User: The target is a BlaI/MecI/CopY family transcriptional regulator from Bacteroidota.

Target sequence: MKPTESELEILQVLWANGPSTVRQVNEQLSQAKEVGYTTTLKLMQIMHEKGLLSRTEEGRYHIYQALIGEAETQQHLLDRFVDTAFRGSAMKLVMQALGNSKATPQELAALQRLIDNLNPENN

Starting nanobody, numbered sequentially along the chain: QVQLVESGGGLVQAGGSLRLSCAASERTSSRYAMGWFRQAPGKEREFVAAISSSGRYTDYADSVKGRFTISRDNNKNTISLQMNSLKPEDTAVYYCAARSYYGAVTGTDLAEHWGQGTQVTVSS

A model of the two together, with the target as the first chain:
């Protein structure tokens, strides 16, 4: 099971704003596109049932909070993509990305530092 | 195929503390969200606590909030449940559960892997 695009949009709001009501999430989503309150409500209820969100009652309102972080989610999506598109080879993904990008010298230096940190003899 | 092994159960007096541990067999897996469930005699298995694969996000059943703390050590592939201020109502078999997706394991229907369970008995 993986988040849909709509679920990721809701997670992004919660990562940025913290615990929120359905109305608060819907108002922020509505800045970018038309989305109905009922649609956002149904999605957030489903996301709670799926374990993506916690839900706490504050008086008459439910307060939702993300149960996974942005970096954690990005790692899981990357792992899934590597498994599906590159048959589990993260090295193939890296080589493809480097071959197709116009990385700056600063970005290349950052990548070199990441590679060095993965080598146990450099730590 | 991840395997889960709980430890740390036992007999404790009301008001006391106990720490449960659960070890996962896969050493490379920081991809599992994990959690604790419990089942008292004659009752359905119920959610106790969940922790995300990174360890940064947790959730608790209302009945244990403030008394129980879930934690994880991904270097050792373990999670723990620190149980303080124990009550007779906490008497149950405690089960470790794991899920390989990035959602938390906050319900029995979300768990993909279960341990064998460890008995916790709280005497009055």
């Amino acid at each position: 099971m993986k988040p849909t695009e709509s679920e990721l949009e809701i997670l992004q709001v919660l990562w940025a704003n913290g615990p929120s009501t359905v109305r608060q999430v819907n108002e922020q989503l509505s800045q970018a596109k038309e989305v109905g309150y009922t649609t956002t409500l149904k999605l957030m209820q489903i996301m709670h049932e799926k374990g993506l969100l916690s839900r706490t009652e504050e008086g008459r309102y439910h307060i939702y909070q993300a149960l996974i972080g942005e970096a954690e989610t990005q790692q899981h999506l990357l792992d899934r993509f590597v498994d599906t598109a590159f048959r589990g080879s993260a090295m193939k993904l890296v080589m493809q990305a480097l071959g197709n990008s116009k990385a700056t010298p600063q970005e290349l230096a950052a990548l070199q530092r990441l590679i060095d940190n993965l080598n146990p003899e450099n730590n | 195929q991840v395997q889960l092994v709980e430890s740390g159960g036992g007999l404790v007096q009301a008001g006391g503390s106990l720490r449960l541990s659960c070890a996962a067999s896969e050493r490379t897996s920081s991809r599992y969200a994990m959690g604790w469930f419990r089942q008292a005699p004659g009752k359905e298995r119920e959610f106790v606590a969940a922790i995300s694969s990174s360890g940064r996000y947790t959730d608790y059943a209302d009945s244990v909030k403030g008394r129980f703390t879930i934690s994880r050590d991904n270097n050792k592939n373990t999670i723990s449940l620190q149980m303080n201020s124990l009550k007779p109502e906490d008497t149950a078999v405690y089960y470790c559960a794991a899920r390989s997706y990035y959602g938390a394991v906050t319900g029995t229907d979300l768990a993909e892997h279960w341990g064998q369970g460890t008995q916790v008995t709280v005497s009055s």

Expert: All the structures and binding outcomes here are computer predictions rather than measurements.

User: Is the nanobody mutant Tyr101Arg + Thr106Lys beneficial, detrimental or neutral?

Expert: Strongly detrimental, as predicted. Tyr101 in CDR3 only grazes target Met1, and Thr106 lightly touches target His48, Gly51 and Leu67. The mutant has no reliable pose. Long, positive side chains may fit poorly here, but their effects cannot be separated. The starting design remains the incumbent.

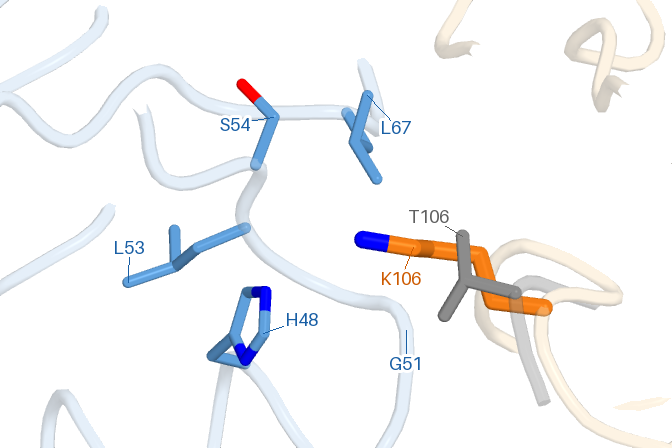
Thr106Lys near target His48, Gly51 and Leu67, with the old side chain gray, the new one orange and target residues blue. Each close-up shows one of several predicted models, with close polar atoms joined by dashes; the text goes by what most predictions agree on, which may be fewer bonds.

User: How does Tyr57Met + Tyr102Asp bind compared with the incumbent?

Expert: About as tightly, in the prediction, so it is not kept. Tyr57 in CDR2 lies against target Ala66 through Gly69, whereas methionine keeps only Leu67. Tyr102 in CDR3 contacts target Met1, Lys2, Pro3, Ile68 and His76. Aspartate retains just Met1 but hydrogen-bonds to its backbone, perhaps offsetting the lost packing.

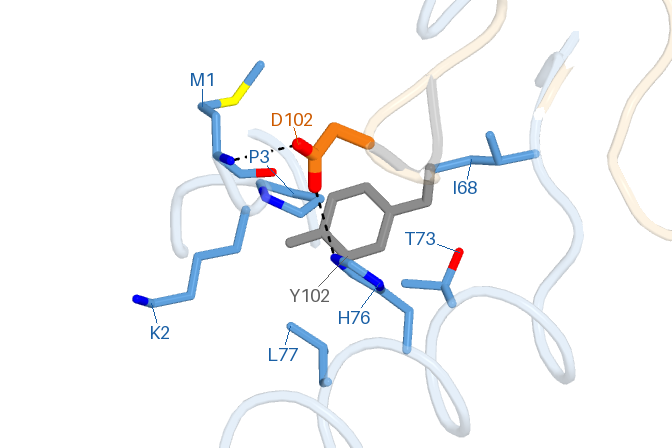
Tyr102Asp with target Met1, Lys2, Pro3, Ile68 and His76.

User: Would Ser54Tyr make a stronger or weaker binder?

Expert: A weaker one is expected. Ser54 in CDR2 sits against target Glu72 and hydrogen-bonds to it. With tyrosine the placement becomes uncertain, possibly because the ring is too bulky, and the incumbent stays.

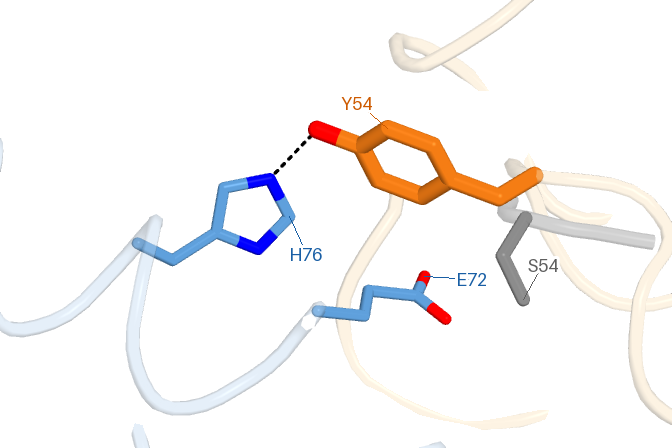
Ser54Tyr beside target Glu72 and His76.

User: What is your best estimate for Asp59Pro + Tyr101Trp?

Expert: It greatly weakens binding, by this estimate, and is discarded. Asp59 in CDR2 rests on target Leu67, while Tyr101 skims target Met1, and no convincing complex emerges after the swap. Proline could distort the backbone, or tryptophan could crowd the interface.

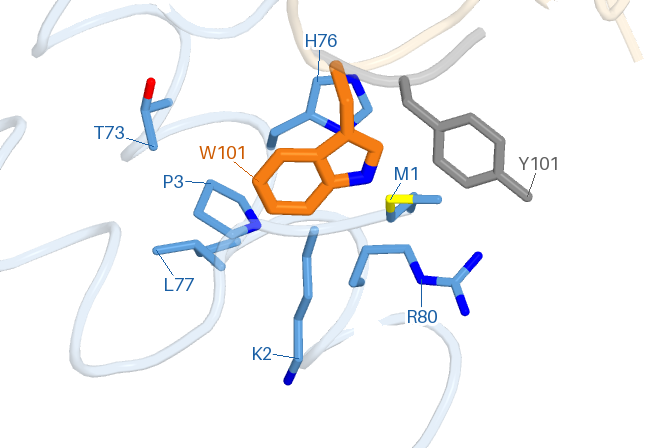
Tyr101Trp near target Met1, Lys2, Pro3 and His76.

User: How does Arg99Tyr + Tyr102Ile change affinity?

Expert: The prediction lowers it sharply, so the incumbent holds. Arg99 in CDR3 hydrogen-bonds to the backbone of target Lys50, and Tyr102 packs broadly nearby. The mutant's pose is unreliable. Since aspartate is tolerated at binder position 102 in another pairing, I suspect the loss of arginine, though neither mutation is isolated.

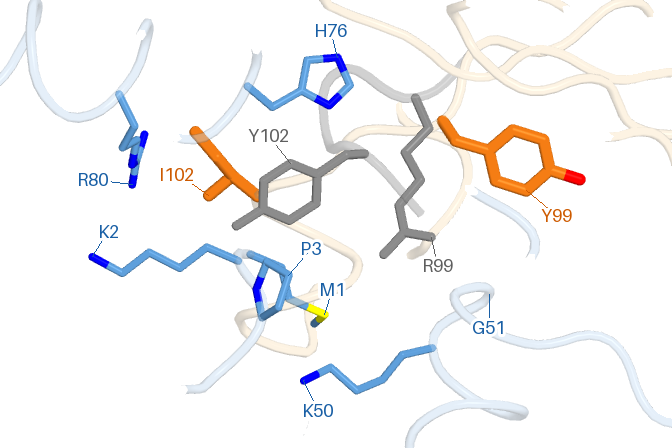
Arg99Tyr + Tyr102Ile overlaid on the incumbent's pose, with target Met1, Pro3, Lys50 and His76.

User: Is it true that Arg31Thr leaves binding unaffected?

Expert: Yes, predicted binding is essentially unchanged, and the mutation is not adopted. Arg31 in CDR1 forms a salt bridge with target Asp79, while threonine makes no lasting contact. The bridge apparently adds little, as is common when water competes for the charges.

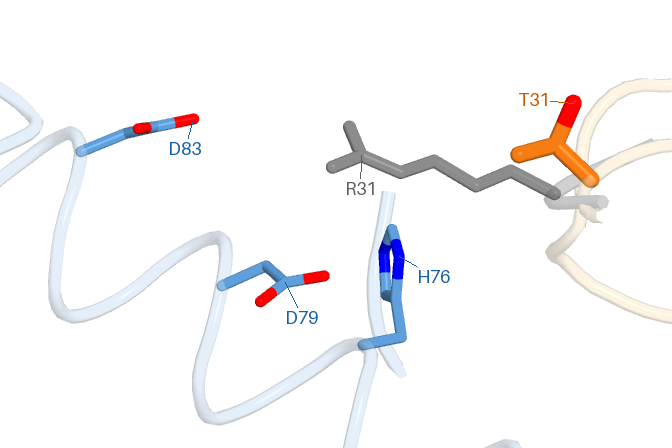
Arg31Thr near target His76, Asp79 and Asp83.

User: Which label fits Tyr57Phe + Arg99Gly: beneficial, detrimental or neutral?

Expert: Detrimental by a wide margin in the prediction, so it is dropped. Phenylalanine preserves the ring that covers target Ala66 through Gly69, but glycine cannot reach the backbone of target Lys50 as arginine does. No dependable pose results. Suspicion again falls on replacing Arg99, without proof.

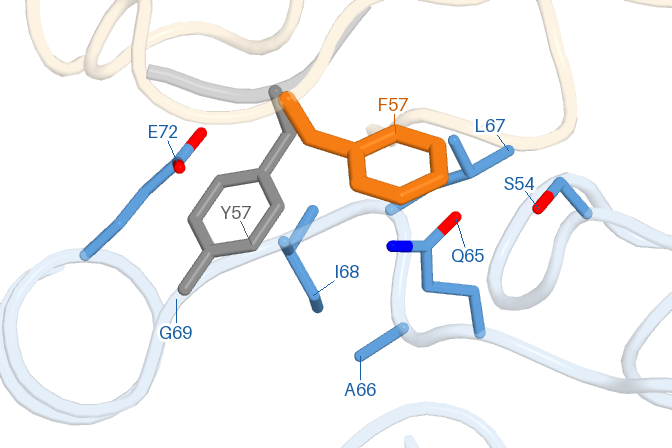
Tyr57Phe overlaid on the incumbent's pose, with target Ala66, Leu67, Ile68 and Gly69.

User: Describe how Ser52Asn + Ser54Asp binds relative to the incumbent.

Expert: It is predicted to bind more tightly and becomes the new incumbent. Both CDR2 serines hydrogen-bond to target Glu72. Asn52 keeps such a bond, Asp54 has no steady partner, and Tyr102 loses its packing on target His76. An amide suits a carboxylate, but these contacts do not explain the gain or show which mutation supplies it.

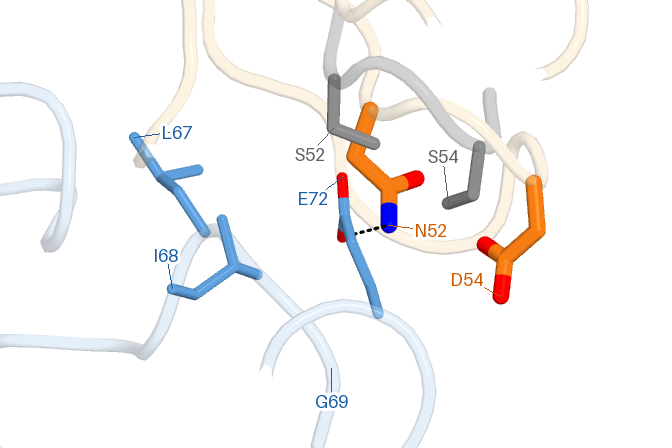
Ser52Asn + Ser54Asp with target Leu67, Ile68, Gly69 and Glu72.

User: Would you call Ala104Leu stronger or weaker?

Expert: Much weaker, as modelled, and it is set aside. Ala104 in CDR3 touches target Leu67 and forms a backbone-to-backbone hydrogen bond with target Gly51. Leucine gives no trustworthy pose, suggesting that such a close approach leaves little room for a large side chain.

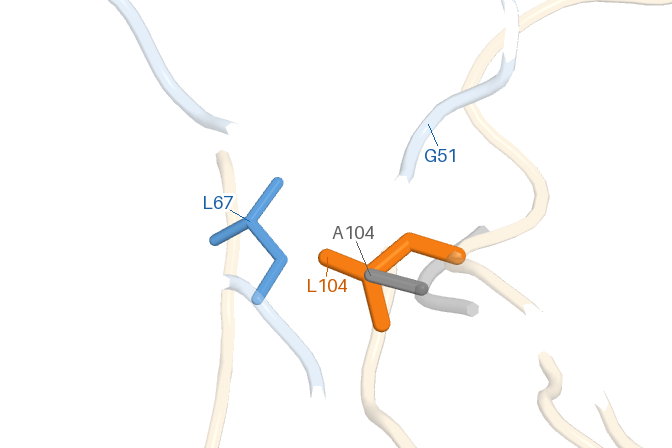
Ala104Leu beside target Gly51 and Leu67.

User: Do you estimate that Asn52His strengthens, weakens or preserves binding?

Expert: It weakens predicted binding severely, so Asn52 stays. Asparagine hydrogen-bonds to target Glu72, as serine did, but the histidine mutant cannot be placed with confidence. Histidine can also donate a hydrogen bond, so its size or geometry is the likelier problem.

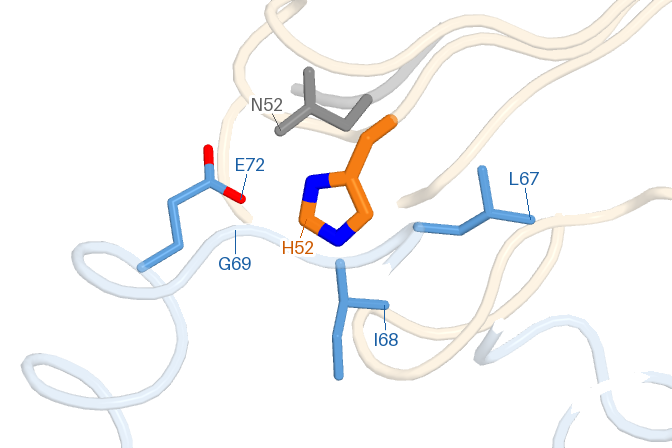
Asn52His with target Leu67, Ile68, Gly69 and Glu72.

User: What does Asn52Leu + Tyr102His do to affinity?

Expert: Computed affinity falls steeply, and the incumbent remains. Leucine cannot replace Asn52's hydrogen bond to target Glu72. Tyr102 at this stage contacts target Met1, Lys2, Pro3 and Leu52 and hydrogen-bonds to target Glu7. The mutant lacks a clear pose, consistent with a demanding binder position 52, though His102 may contribute.

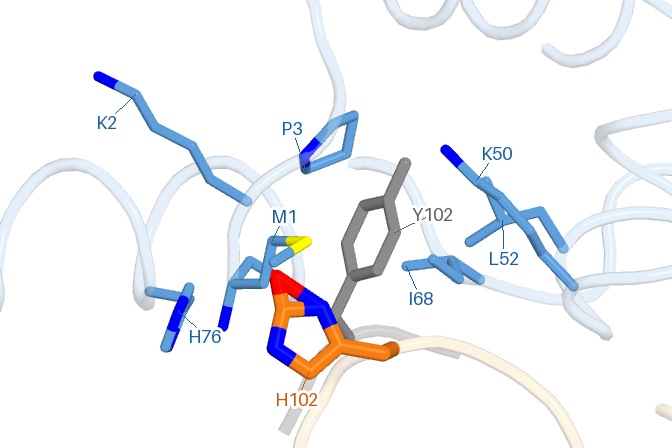
Tyr102His with target Met1, Lys2, Pro3 and Leu52.

User: Would Ala33Ser + Ala104Ser leave binding unaffected?

Expert: Yes, essentially, according to the prediction, so it is not retained. Binder position 33 in CDR1 has no stable target contact either way. Ser104 preserves alanine's contacts with target Gly51 and Leu67 and adds a hydrogen bond to the Leu67 backbone. Serine seems small enough to fit, but the extra bond brings no evident gain.

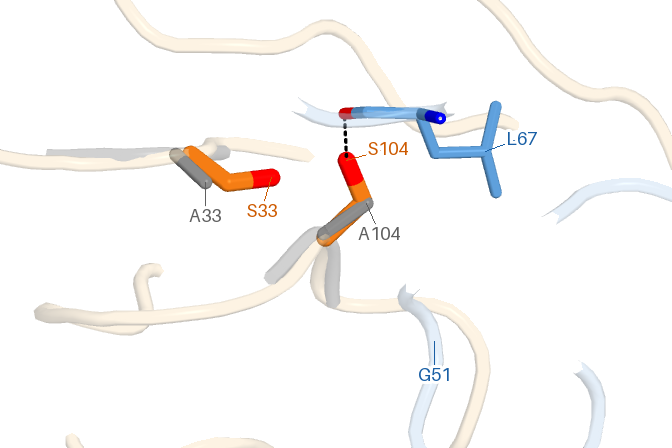
Ala33Ser + Ala104Ser with target Gly51 and Leu67.

User: Beneficial, detrimental or neutral: Tyr57Asn + Tyr102Gln?

Expert: Neutral, by prediction, leaving the incumbent in place. Asn57 still touches target Leu67 and trades the ring's wider packing for hydrogen bonds to the backbone of target Ala66 and Gly69. Gln102 gives up tyrosine's other contacts but touches target Met1 and bonds to its backbone. Polar contacts can apparently substitute for aromatic packing here.

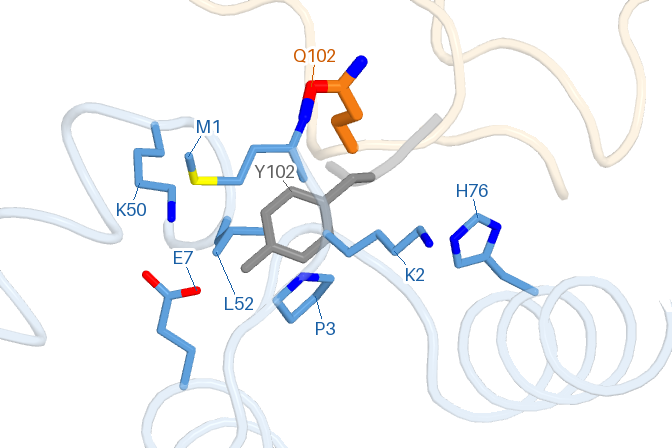
Tyr102Gln with target Met1, Pro3, Glu7 and Leu52.

User: How does Leu110Met compare with the incumbent?

Expert: It is expected to bind more weakly and is rejected. Both side chains at this CDR3 position rest on target Lys50, while binder Ser53 loses its backbone hydrogen bond to target Glu72. Branched leucine may fit lysine's hydrocarbon stem better than flexible methionine does.

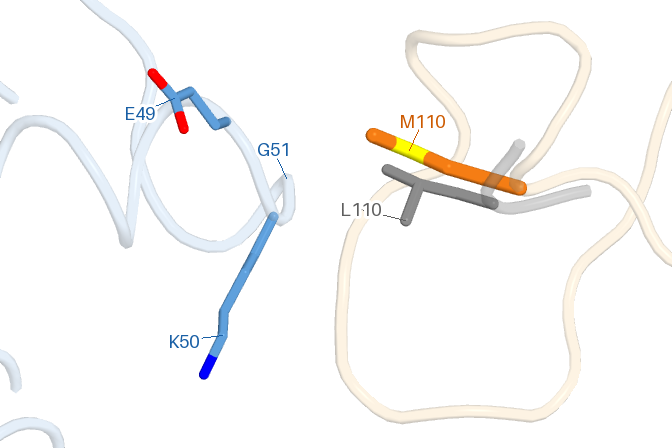
Leu110Met beside target Glu49, Lys50 and Gly51.

User: Would Glu112Asp give a stronger or weaker binder?

Expert: A far stronger one, as predicted, and it takes over as incumbent. Neither residue makes a steady target contact. However, Tyr102 leaves target Met1, packs against target Ile68 and Thr73, and hydrogen-bonds to Thr73. The shorter acid may act indirectly by reshaping CDR3. Ser53 loses its backbone bond to target Glu72 here too, so that bond seems dispensable.

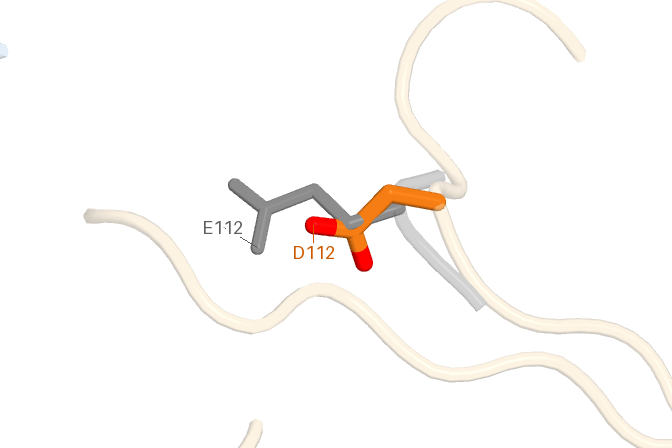
Glu112Asp, with no target residue close enough to be drawn.

User: What is your estimate for Gly103Tyr + Leu110Gly?

Expert: It weakens binding drastically, by this estimate, and is not carried forward. Gly103 in CDR3 brushes target Gly51, Leu52 and Ile68, and Leu110 leans on target Lys50. The mutant has no credible pose. Tyrosine may crowd the loop, while glycine removes leucine's packing, and either could be responsible.

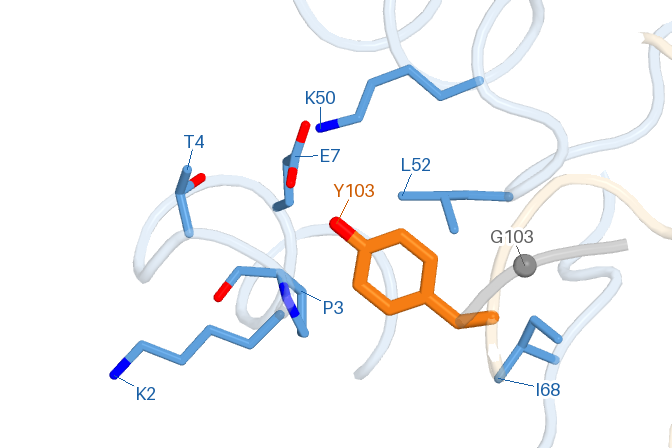
Gly103Tyr overlaid on the incumbent's pose, with target Pro3, Lys50, Leu52 and Ile68.

User: How does Ala33Ser + Ala104Ser change affinity now that the incumbent carries Asp112?

Expert: It raises predicted affinity, and this mutant becomes the incumbent. Ser33 still makes no lasting target contact, and Ser104 simply keeps the backbone bond to target Gly51 and the packing on target Leu67. The contacts do not account for the gain. Because the same pair was neutral earlier, its effect may depend on Asp112.

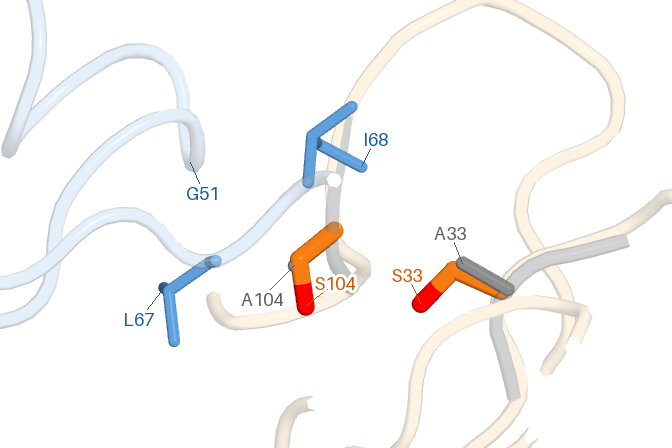
Ala33Ser + Ala104Ser with target Gly51, Leu67 and Ile68.

User: Which design is best overall?

Expert: The one carrying Ala33Ser + Ser52Asn + Ser54Asp + Ala104Ser + Glu112Asp, which has a confidently modelled interface and is predicted to bind far better than the start.

Its sequence is: QVQLVESGGGLVQAGGSLRLSCAASERTSSRYSMGWFRQAPGKEREFVAAINSDGRYTDYADSVKGRFTISRDNNKNTISLQMNSLKPEDTAVYYCAARSYYGSVTGTDLADHWGQGTQVTVSS

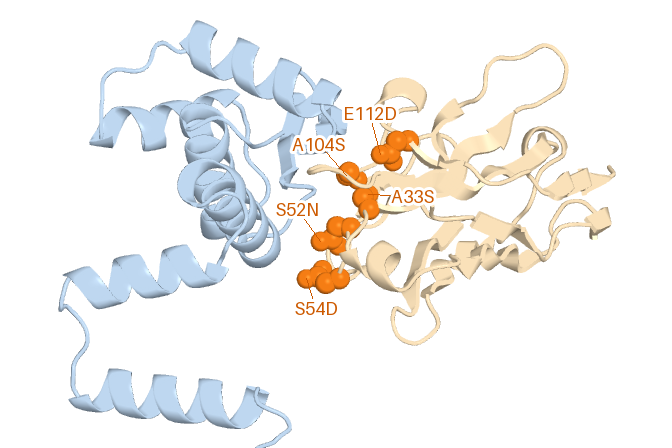
The final complex, with the target pale blue, the nanobody pale orange and side chains that differ from the start as orange spheres.

User: What does this target want from a binder?

Expert: In CDR2, the predictions favor compact hydrogen-bond donors, Asn52 and Ser53, facing target Glu72. Neighbouring Asp54 is accepted despite sitting near that like charge, and Tyr57 and Asp59 cover target Leu67.

In CDR3, they favor Arg99 reaching the backbone of target Lys50, Leu110 against the same lysine, and a small residue at position 104 beside target Gly51. Tyr102 ends up against target Pro3, Leu52, Ile68, Thr73 and His76, although both it and Tyr57 can give way to certain side chains that keep some contact. Asp112 gives the largest predicted gain without a direct contact, whereas Arg31's salt bridge matters little.

The predictions argue against His52, Tyr54, Leu104 and Met110 in the binder. Changes to Asp59, Arg99, Tyr101, Gly103 and Thr106 also look risky, though that evidence comes only from double mutants.